Designing a minibinder against a DUF1902 protein

How can a helical binder cover a surface that mixes acidic, basic and nonpolar side chains? The strands and loops at this site on a DUF1902 domain-containing protein, from the Cyanobacteriota/Melainabacteria group, pose that problem: burying nonpolar surface usually pays, while burying an unpaired charge is costly.

The target sequence is: MTLNDPRKIYTHATNASSNETGAVLHVRYKGTSRDIALDILEVESGTADDEIKRAVAAFLDTSLDDLKLLVIERHENGNLTMRPPAVFG

The 94-residue starting binder is: SARDREILRLAEQFRDVYLQAVQGSKDENVRMFGEFAATVVVEFLEALGDPELRAQLRANRKQEIEYFERKRDESSDPNLREALQILIRMFEVI

Predicted starting complex, target first:
């Protein structure tokens, strides 16, 4: 097979930017709450938990060990939460 | 203490709103952020037996109130707004 036009790959990525752009990660960490845009972290909703945690650790300038116990939840709207594991009730 | 009893009362009030109207919402953003807020309420309950956690919640009080006020104001769901108002009150009391 011949190497072909890589531009088709880029066109597909452009179409993915509609209602799912602006997806955020809600982070609860050491008594603070904040939203971080997924595009700032350079991750996607489907990115592996460890990679998301590494990106967040770099963004917060903190140790990955501090985030290891946090849980990541993924939602159909493309948003994520990262927070302590807690049982309400 | 009177503060501890008020935190317990507010947590119970939050739980009632959350379980009755937020957790089962058809709006995924309401469910998701309601659960995020519920995690913080659990931290207030844990803080009743953990002086270091209580101090952390107090130290971040202003920043956290501002964050949750923005989220309350952004939400059009009256039940999520009520839940977030209760959480804001917990920050004011702690």
């Amino acid at each position: 097979m011949t190497l072909n036009d890589p531009r088709k790959i880029y066109t597909h990525a452009t179409n993915a930017s509609s209602n799912e752009t602006g997806a955020v990660l809600h982070v609860r960490y050491k008594g603070t709450s904040r939203d971080i845009a997924l595009d700032i972290l350079e991750v996607e909703s489907g990115t592996a938990d460890d990679e998301i945690k590494r990106a967040v650790a770099a963004f917060l300038d903190t140790s990955l060990d501090d985030l290891k116990l946090l849980v990541i939840e993924r939602h159909e709207n493309g948003n994520l939460t990262m927070r302590p594991p807690a049982v309400f009730g | 203490s009177a503060r501890d009893r008020e935190i317990l009362r507010l947590a119970e009030q939050f739980r009632d709103v959350y379980l009755q109207a937020v957790q089962g919402s058809k709006d995924e953003n309401v469910r998701m952020f309601g659960e995020f807020a519920a995690t913080v309420v659990v931290e207030f309950l844990e803080a009743l037996g953990d002086p270091e956690l209580r101090a952390q919640l107090r130290a971040n009080r202003k920043q956290e109130i501002e964050y949750f006020e923005r989220k309350r104001d952004e939400s059009s769901d009256p039940n999520l707004r009520e839940a977030l108002q209760i959480l804001i009150r917990m920050f004011e009391v702690i």

All structures and binding outcomes here are computed, and none has been tested by experiment.

1. True or false: compared with the starting binder, Glu43Asp changes predicted binding very little. False; it deteriorates. In the binder's second helix, either acid forms a salt bridge with target Arg28. Aspartate is one carbon shorter and may reach its partner less comfortably. The starting design remains the running best.

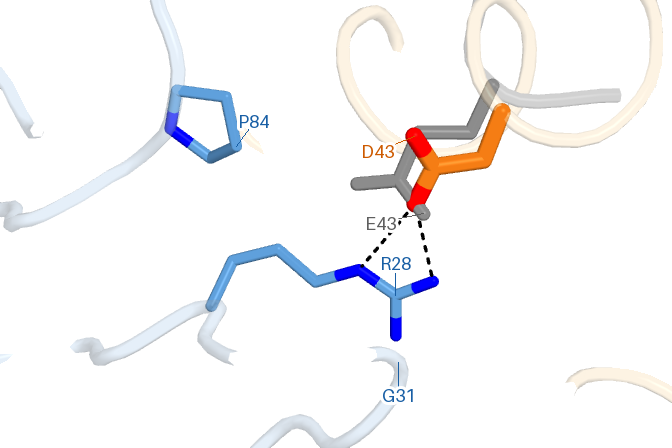
Glu43Asp is shown with the old side chain gray, the new one orange, and target Arg28, Gly31 and Pro84 blue. Dashes in these pictures mark polar contacts in a single prediction; only those that persist from model to model count as bonds in the text.

2. Does the variant combining Gln56Met and Lys71Asp gain or lose affinity? It is predicted to lose a great deal and is dropped. In the third helix, Gln56 hydrogen-bonds to the backbone of target Gly31, and Lys71 pairs with target Asp35. The variant cannot be placed reliably on the target. Losing the hydrogen bond, setting acid against acid, or both could be responsible.

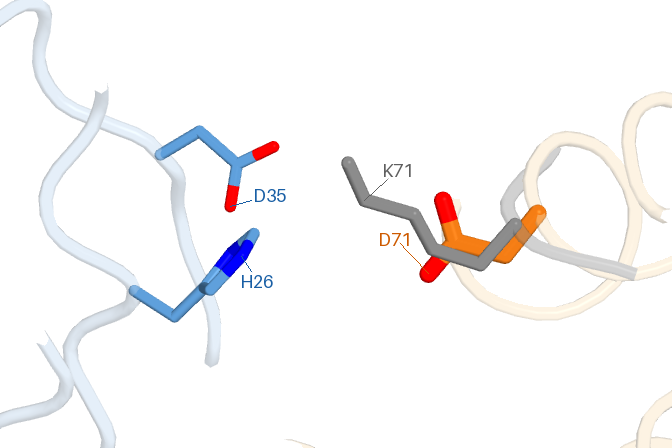
Lys71Asp appears near target His26 and Asp35, with the variant laid onto the earlier pose.

3. Do Phe36Glu and Tyr67His together strengthen binding? No, predicted binding gets much weaker, and neither is kept. Phe36, in the second helix, lies against target His26, Val27, Arg28, Ser33 and Thr81, while Tyr67, in the third, hydrogen-bonds to target Asp35. No dependable binding arrangement emerges for the variant. Burying a charge in place of Phe36 is plausibly costly, but this round cannot separate the mutations.

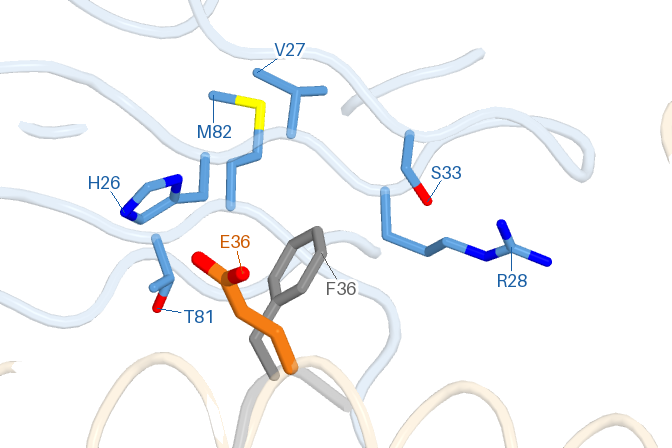
Phe36Glu, overlaid on the earlier pose, is shown with target His26, Arg28, Ser33 and Thr81.

4. Would Val17Leu be considered an affinity-maturing mutation? Yes, modelled affinity rises, and the variant becomes the running best. Neither residue at this first-helix position makes a steady contact with the target, so the contacts do not explain the gain. Leucine might improve the binder's internal packing.

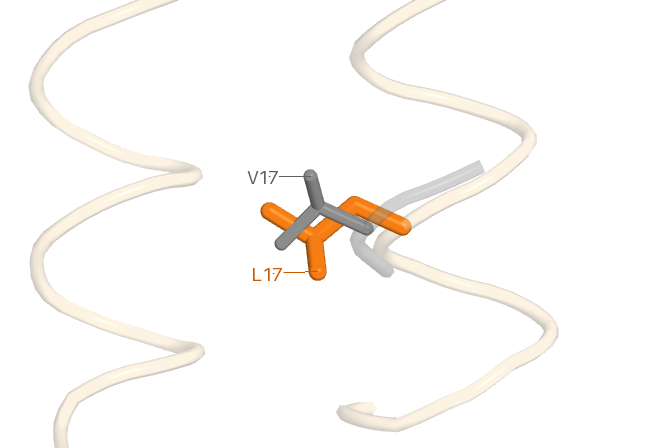
Val17Leu is shown with no target residue close enough to draw.

5. True or false: compared with the running best, Glu35Lys changes predicted binding very little. False; it improves, and the mutation is kept. Glu35, in the second helix, pairs with target Arg83 but sits near target Glu73. Lysine reverses this, bridging to Glu73 while lying near the like-charged Arg83, and it also touches target Val87. The new pairing or the added packing may account for the gain.

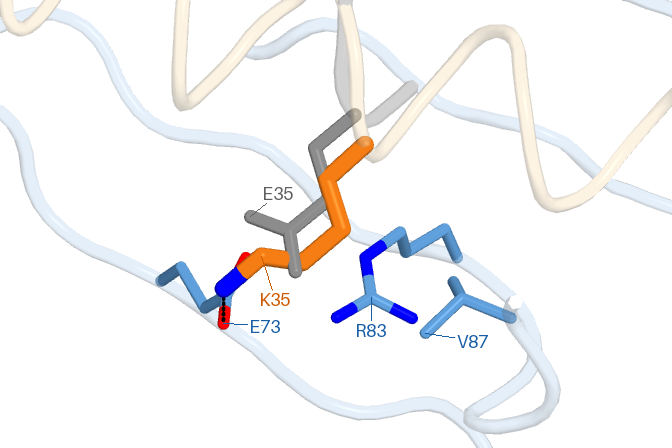
Glu35Lys is shown with target Glu73, Arg83 and Val87.

6. Does the Arg15Lys variant gain or lose affinity? Neither; predicted affinity is about the same, and Arg15 stays. Both side chains rest against target Phe88 from the first helix, suggesting that either hydrocarbon stem can serve.

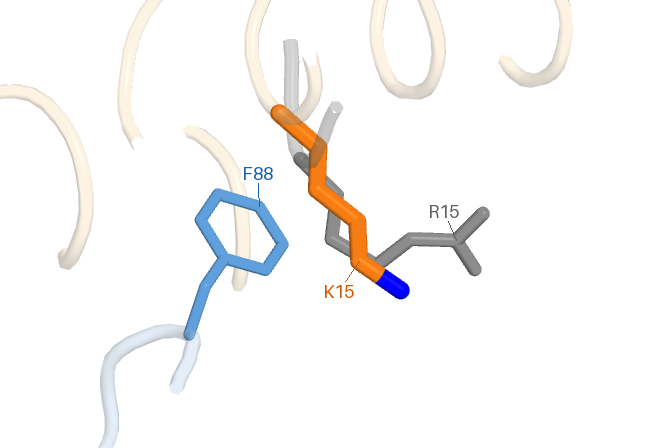
Arg15Lys appears beside target Phe88.

7. Does Tyr67Asn strengthen binding? No, computed binding gets weaker, so the tyrosine stays. It lies along target Ser33, Arg34 and Asp35 and hydrogen-bonds to the last, whereas asparagine only grazes Ser33 and Asp35. The smaller side chain is polar too, but apparently lacks the reach.

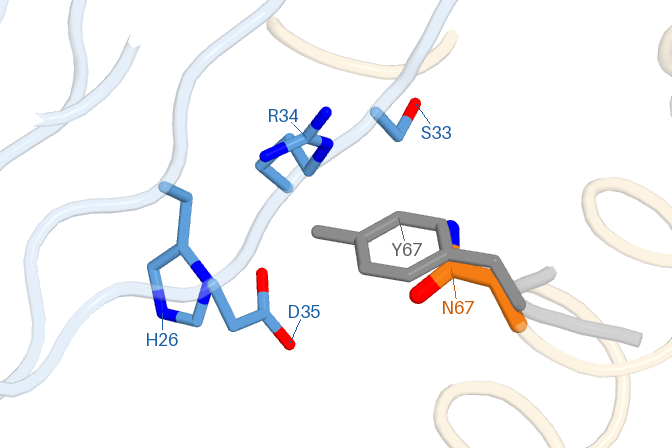
Tyr67Asn is shown with target His26, Ser33, Arg34 and Asp35.

8. Would Thr39Glu count as affinity maturation? No, it sharply erodes predicted affinity and is discarded. Thr39, in the second helix, touches target Arg83 and hydrogen-bonds to the backbone of target Pro84 and Ala86. Glutamate touches Arg83 and Ala86 without those bonds, and binder Phe14 loses contact with target Phe88. A nearby positive charge seems unable to make up for the lost hydroxyl.

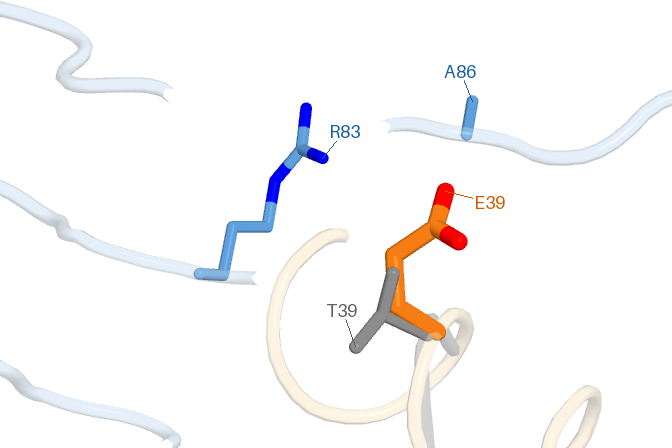
Thr39Glu appears with target Arg83 and Ala86, with the old binder laid onto the new pose.

9. True or false: Val40Leu with Phe68Leu changes predicted binding very little. False; it deteriorates greatly, and both are dropped. Leu40, in the second helix, still meets target Arg28 as valine does, but Leu68, in the third, gives up phenylalanine's contact with target Ser33. Binder Phe36 also loses Ser33. Either mutation could be disturbing the packing over these strands.

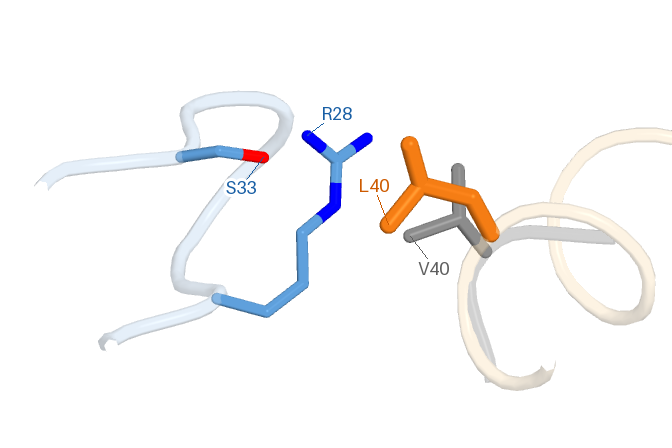
Val40Leu is shown with target Arg28 and Ser33.

10. Does the Ala11Phe variant gain or lose affinity? Neither; modelled affinity is roughly conserved, and Ala11 stays. In the first helix, alanine scarcely reaches target Phe88, whereas phenylalanine packs against it. Binder Lys35 and Ala38 lose contact with target Val87, however, which may offset the addition.

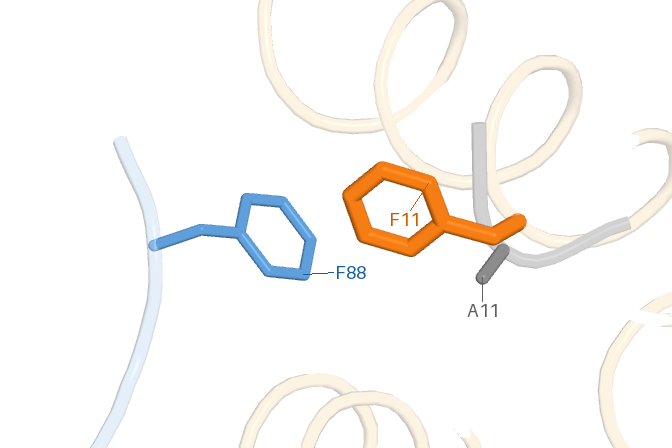
Ala11Phe appears beside target Phe88.

11. Do Phe36Trp and Val42Ala together strengthen binding? No, binding is expected to be far weaker, and neither is kept. Tryptophan touches the same target residues as phenylalanine. Val42, also in the second helix, contacts target Ala86, Val87 and Phe88, while alanine only brushes Val87. Lost packing on this loop is a plausible cause, although the bulkier ring may also contribute.

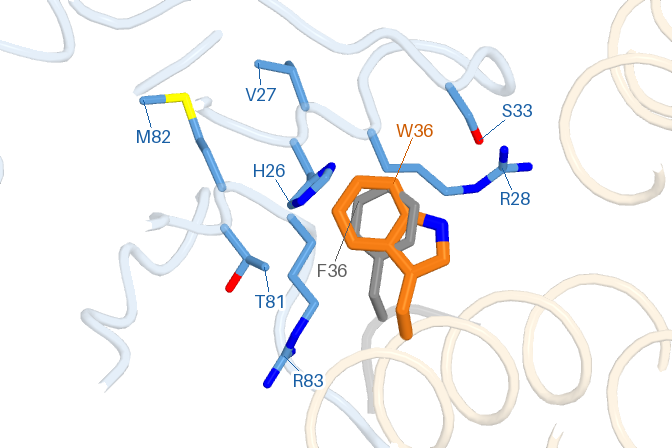
Phe36Trp is shown with target His26, Arg28, Ser33, Thr81 and Arg83.

12. Would Glu28Asp be considered affinity-maturing? No, predicted affinity stays about flat, and the running best is unchanged. Early in the second helix, both acids touch target His75 and lie near the like-charged target Glu76. Aspartate adds packing against Glu76 and a hydrogen bond to its backbone, but presumably leaves the repulsion unresolved.

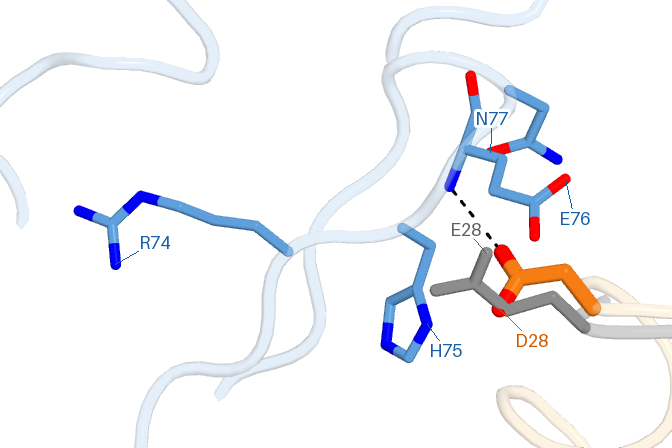
Glu28Asp appears with target Arg74, His75, Glu76 and Asn77.

13. True or false: Val40Gln changes predicted binding very little. False; it deteriorates sharply, so valine stays. Glutamine trades valine's packing against target Arg28 for a hydrogen bond, while binder Thr39 and Gln56 each lose a hydrogen bond to the target backbone. This position may need a compact nonpolar side chain, which would also fit the leucine variant of round 9.

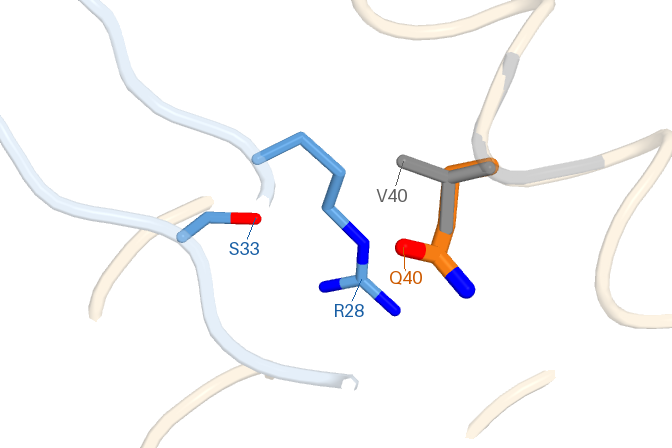
Val40Gln is shown with target Arg28 and Ser33.

14. Does the variant combining Met32Val and Phe33Pro gain or lose affinity? It gains predicted affinity and becomes the running best. In the second helix, Val32 keeps methionine's contact with target His75 but not Thr81, and Pro33 gives up phenylalanine's contact with target His26. Binder Glu28 gains a hydrogen bond to the backbone of target Asn77. The contacts do not readily explain the gain. Proline might reshape the early part of the helix, but neither mutation can be credited alone.

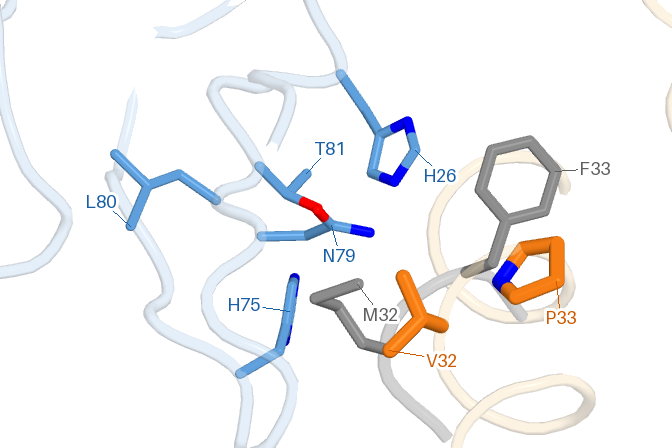
Met32Val and Phe33Pro appear with target His26, His75, Asn79 and Thr81.

15. Does Phe36Met strengthen binding? No, modelled binding gets much weaker, and the mutation is dropped. Methionine keeps contact with target His26, Arg28 and Thr81 but misses Val27 and Ser33. A flexible chain probably covers this patch less well than a flat ring.

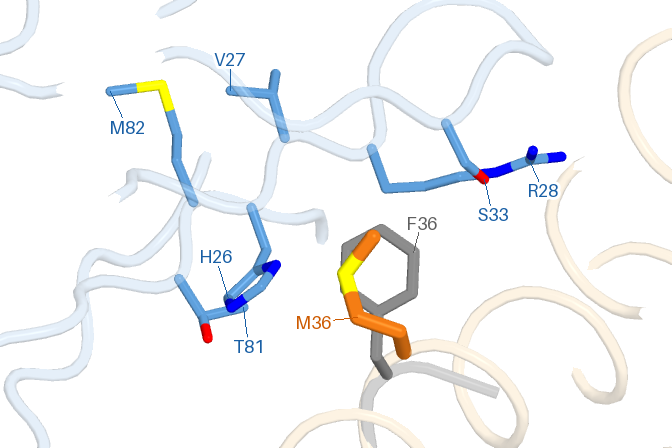
Phe36Met is shown with target His26, Val27, Arg28, Ser33 and Thr81.

16. Would Phe36Ile count as affinity maturation? No, it greatly erodes predicted affinity, and Phe36 stays. Isoleucine reaches target His26 and Thr81 but loses Val27, Arg28 and Ser33. As with methionine, being hydrophobic appears insufficient without the ring's shape.

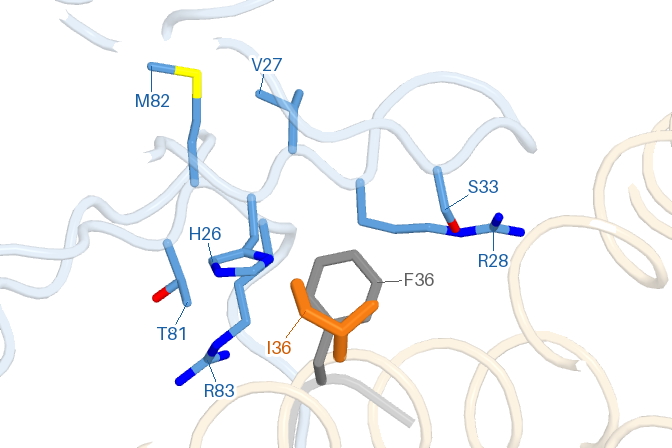
Phe36Ile appears with target His26, Val27, Arg28, Ser33 and Thr81.

The best design overall comes from round 14 and carries Val17Leu, Met32Val, Phe33Pro and Glu35Lys. It is predicted to bind far better than the starting binder, and its interface is modelled with confidence.

Its sequence is: SARDREILRLAEQFRDLYLQAVQGSKDENVRVPGKFAATVVVEFLEALGDPELRAQLRANRKQEIEYFERKRDESSDPNLREALQILIRMFEVI

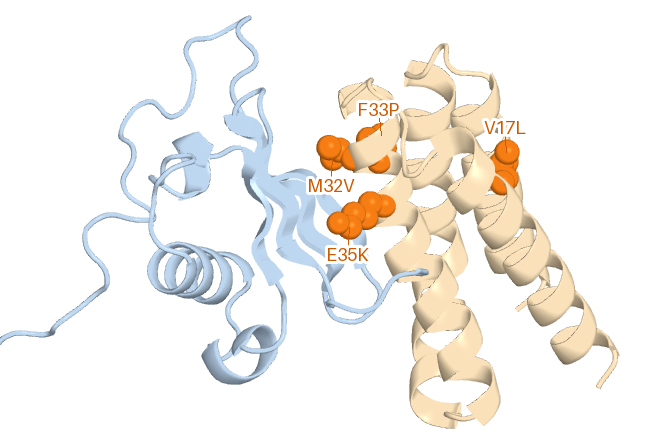
The final complex shows the target in pale blue and the binder in pale orange, with the mutated side chains as orange spheres.

What does this target want from a binder? Over the target's strands, the predictions favor phenylalanine at binder position 36, a compact valine at 40 and glutamate at 43 beside target Arg28, and a tyrosine at 67 that reaches target Asp35. Binder Gln56, Asn60, Glu64 and Lys71 supply further polar contacts, though none is tested alone.

Toward the target's terminal loop, the predictions favor lysine at binder position 35, paired with target Glu73, and a small threonine at 39. Binder Phe14, Val42 and their neighbors provide nonpolar packing around target Phe88. Binder Leu17 and the Val32 and Pro33 pair are also favored, for less clear reasons.

The predictions argue against shortening binder residues 43 or 67, replacing the ring at 36 with a nonaromatic chain, or putting a long polar side chain at 39 or 40, even where a target arginine offers it a partner.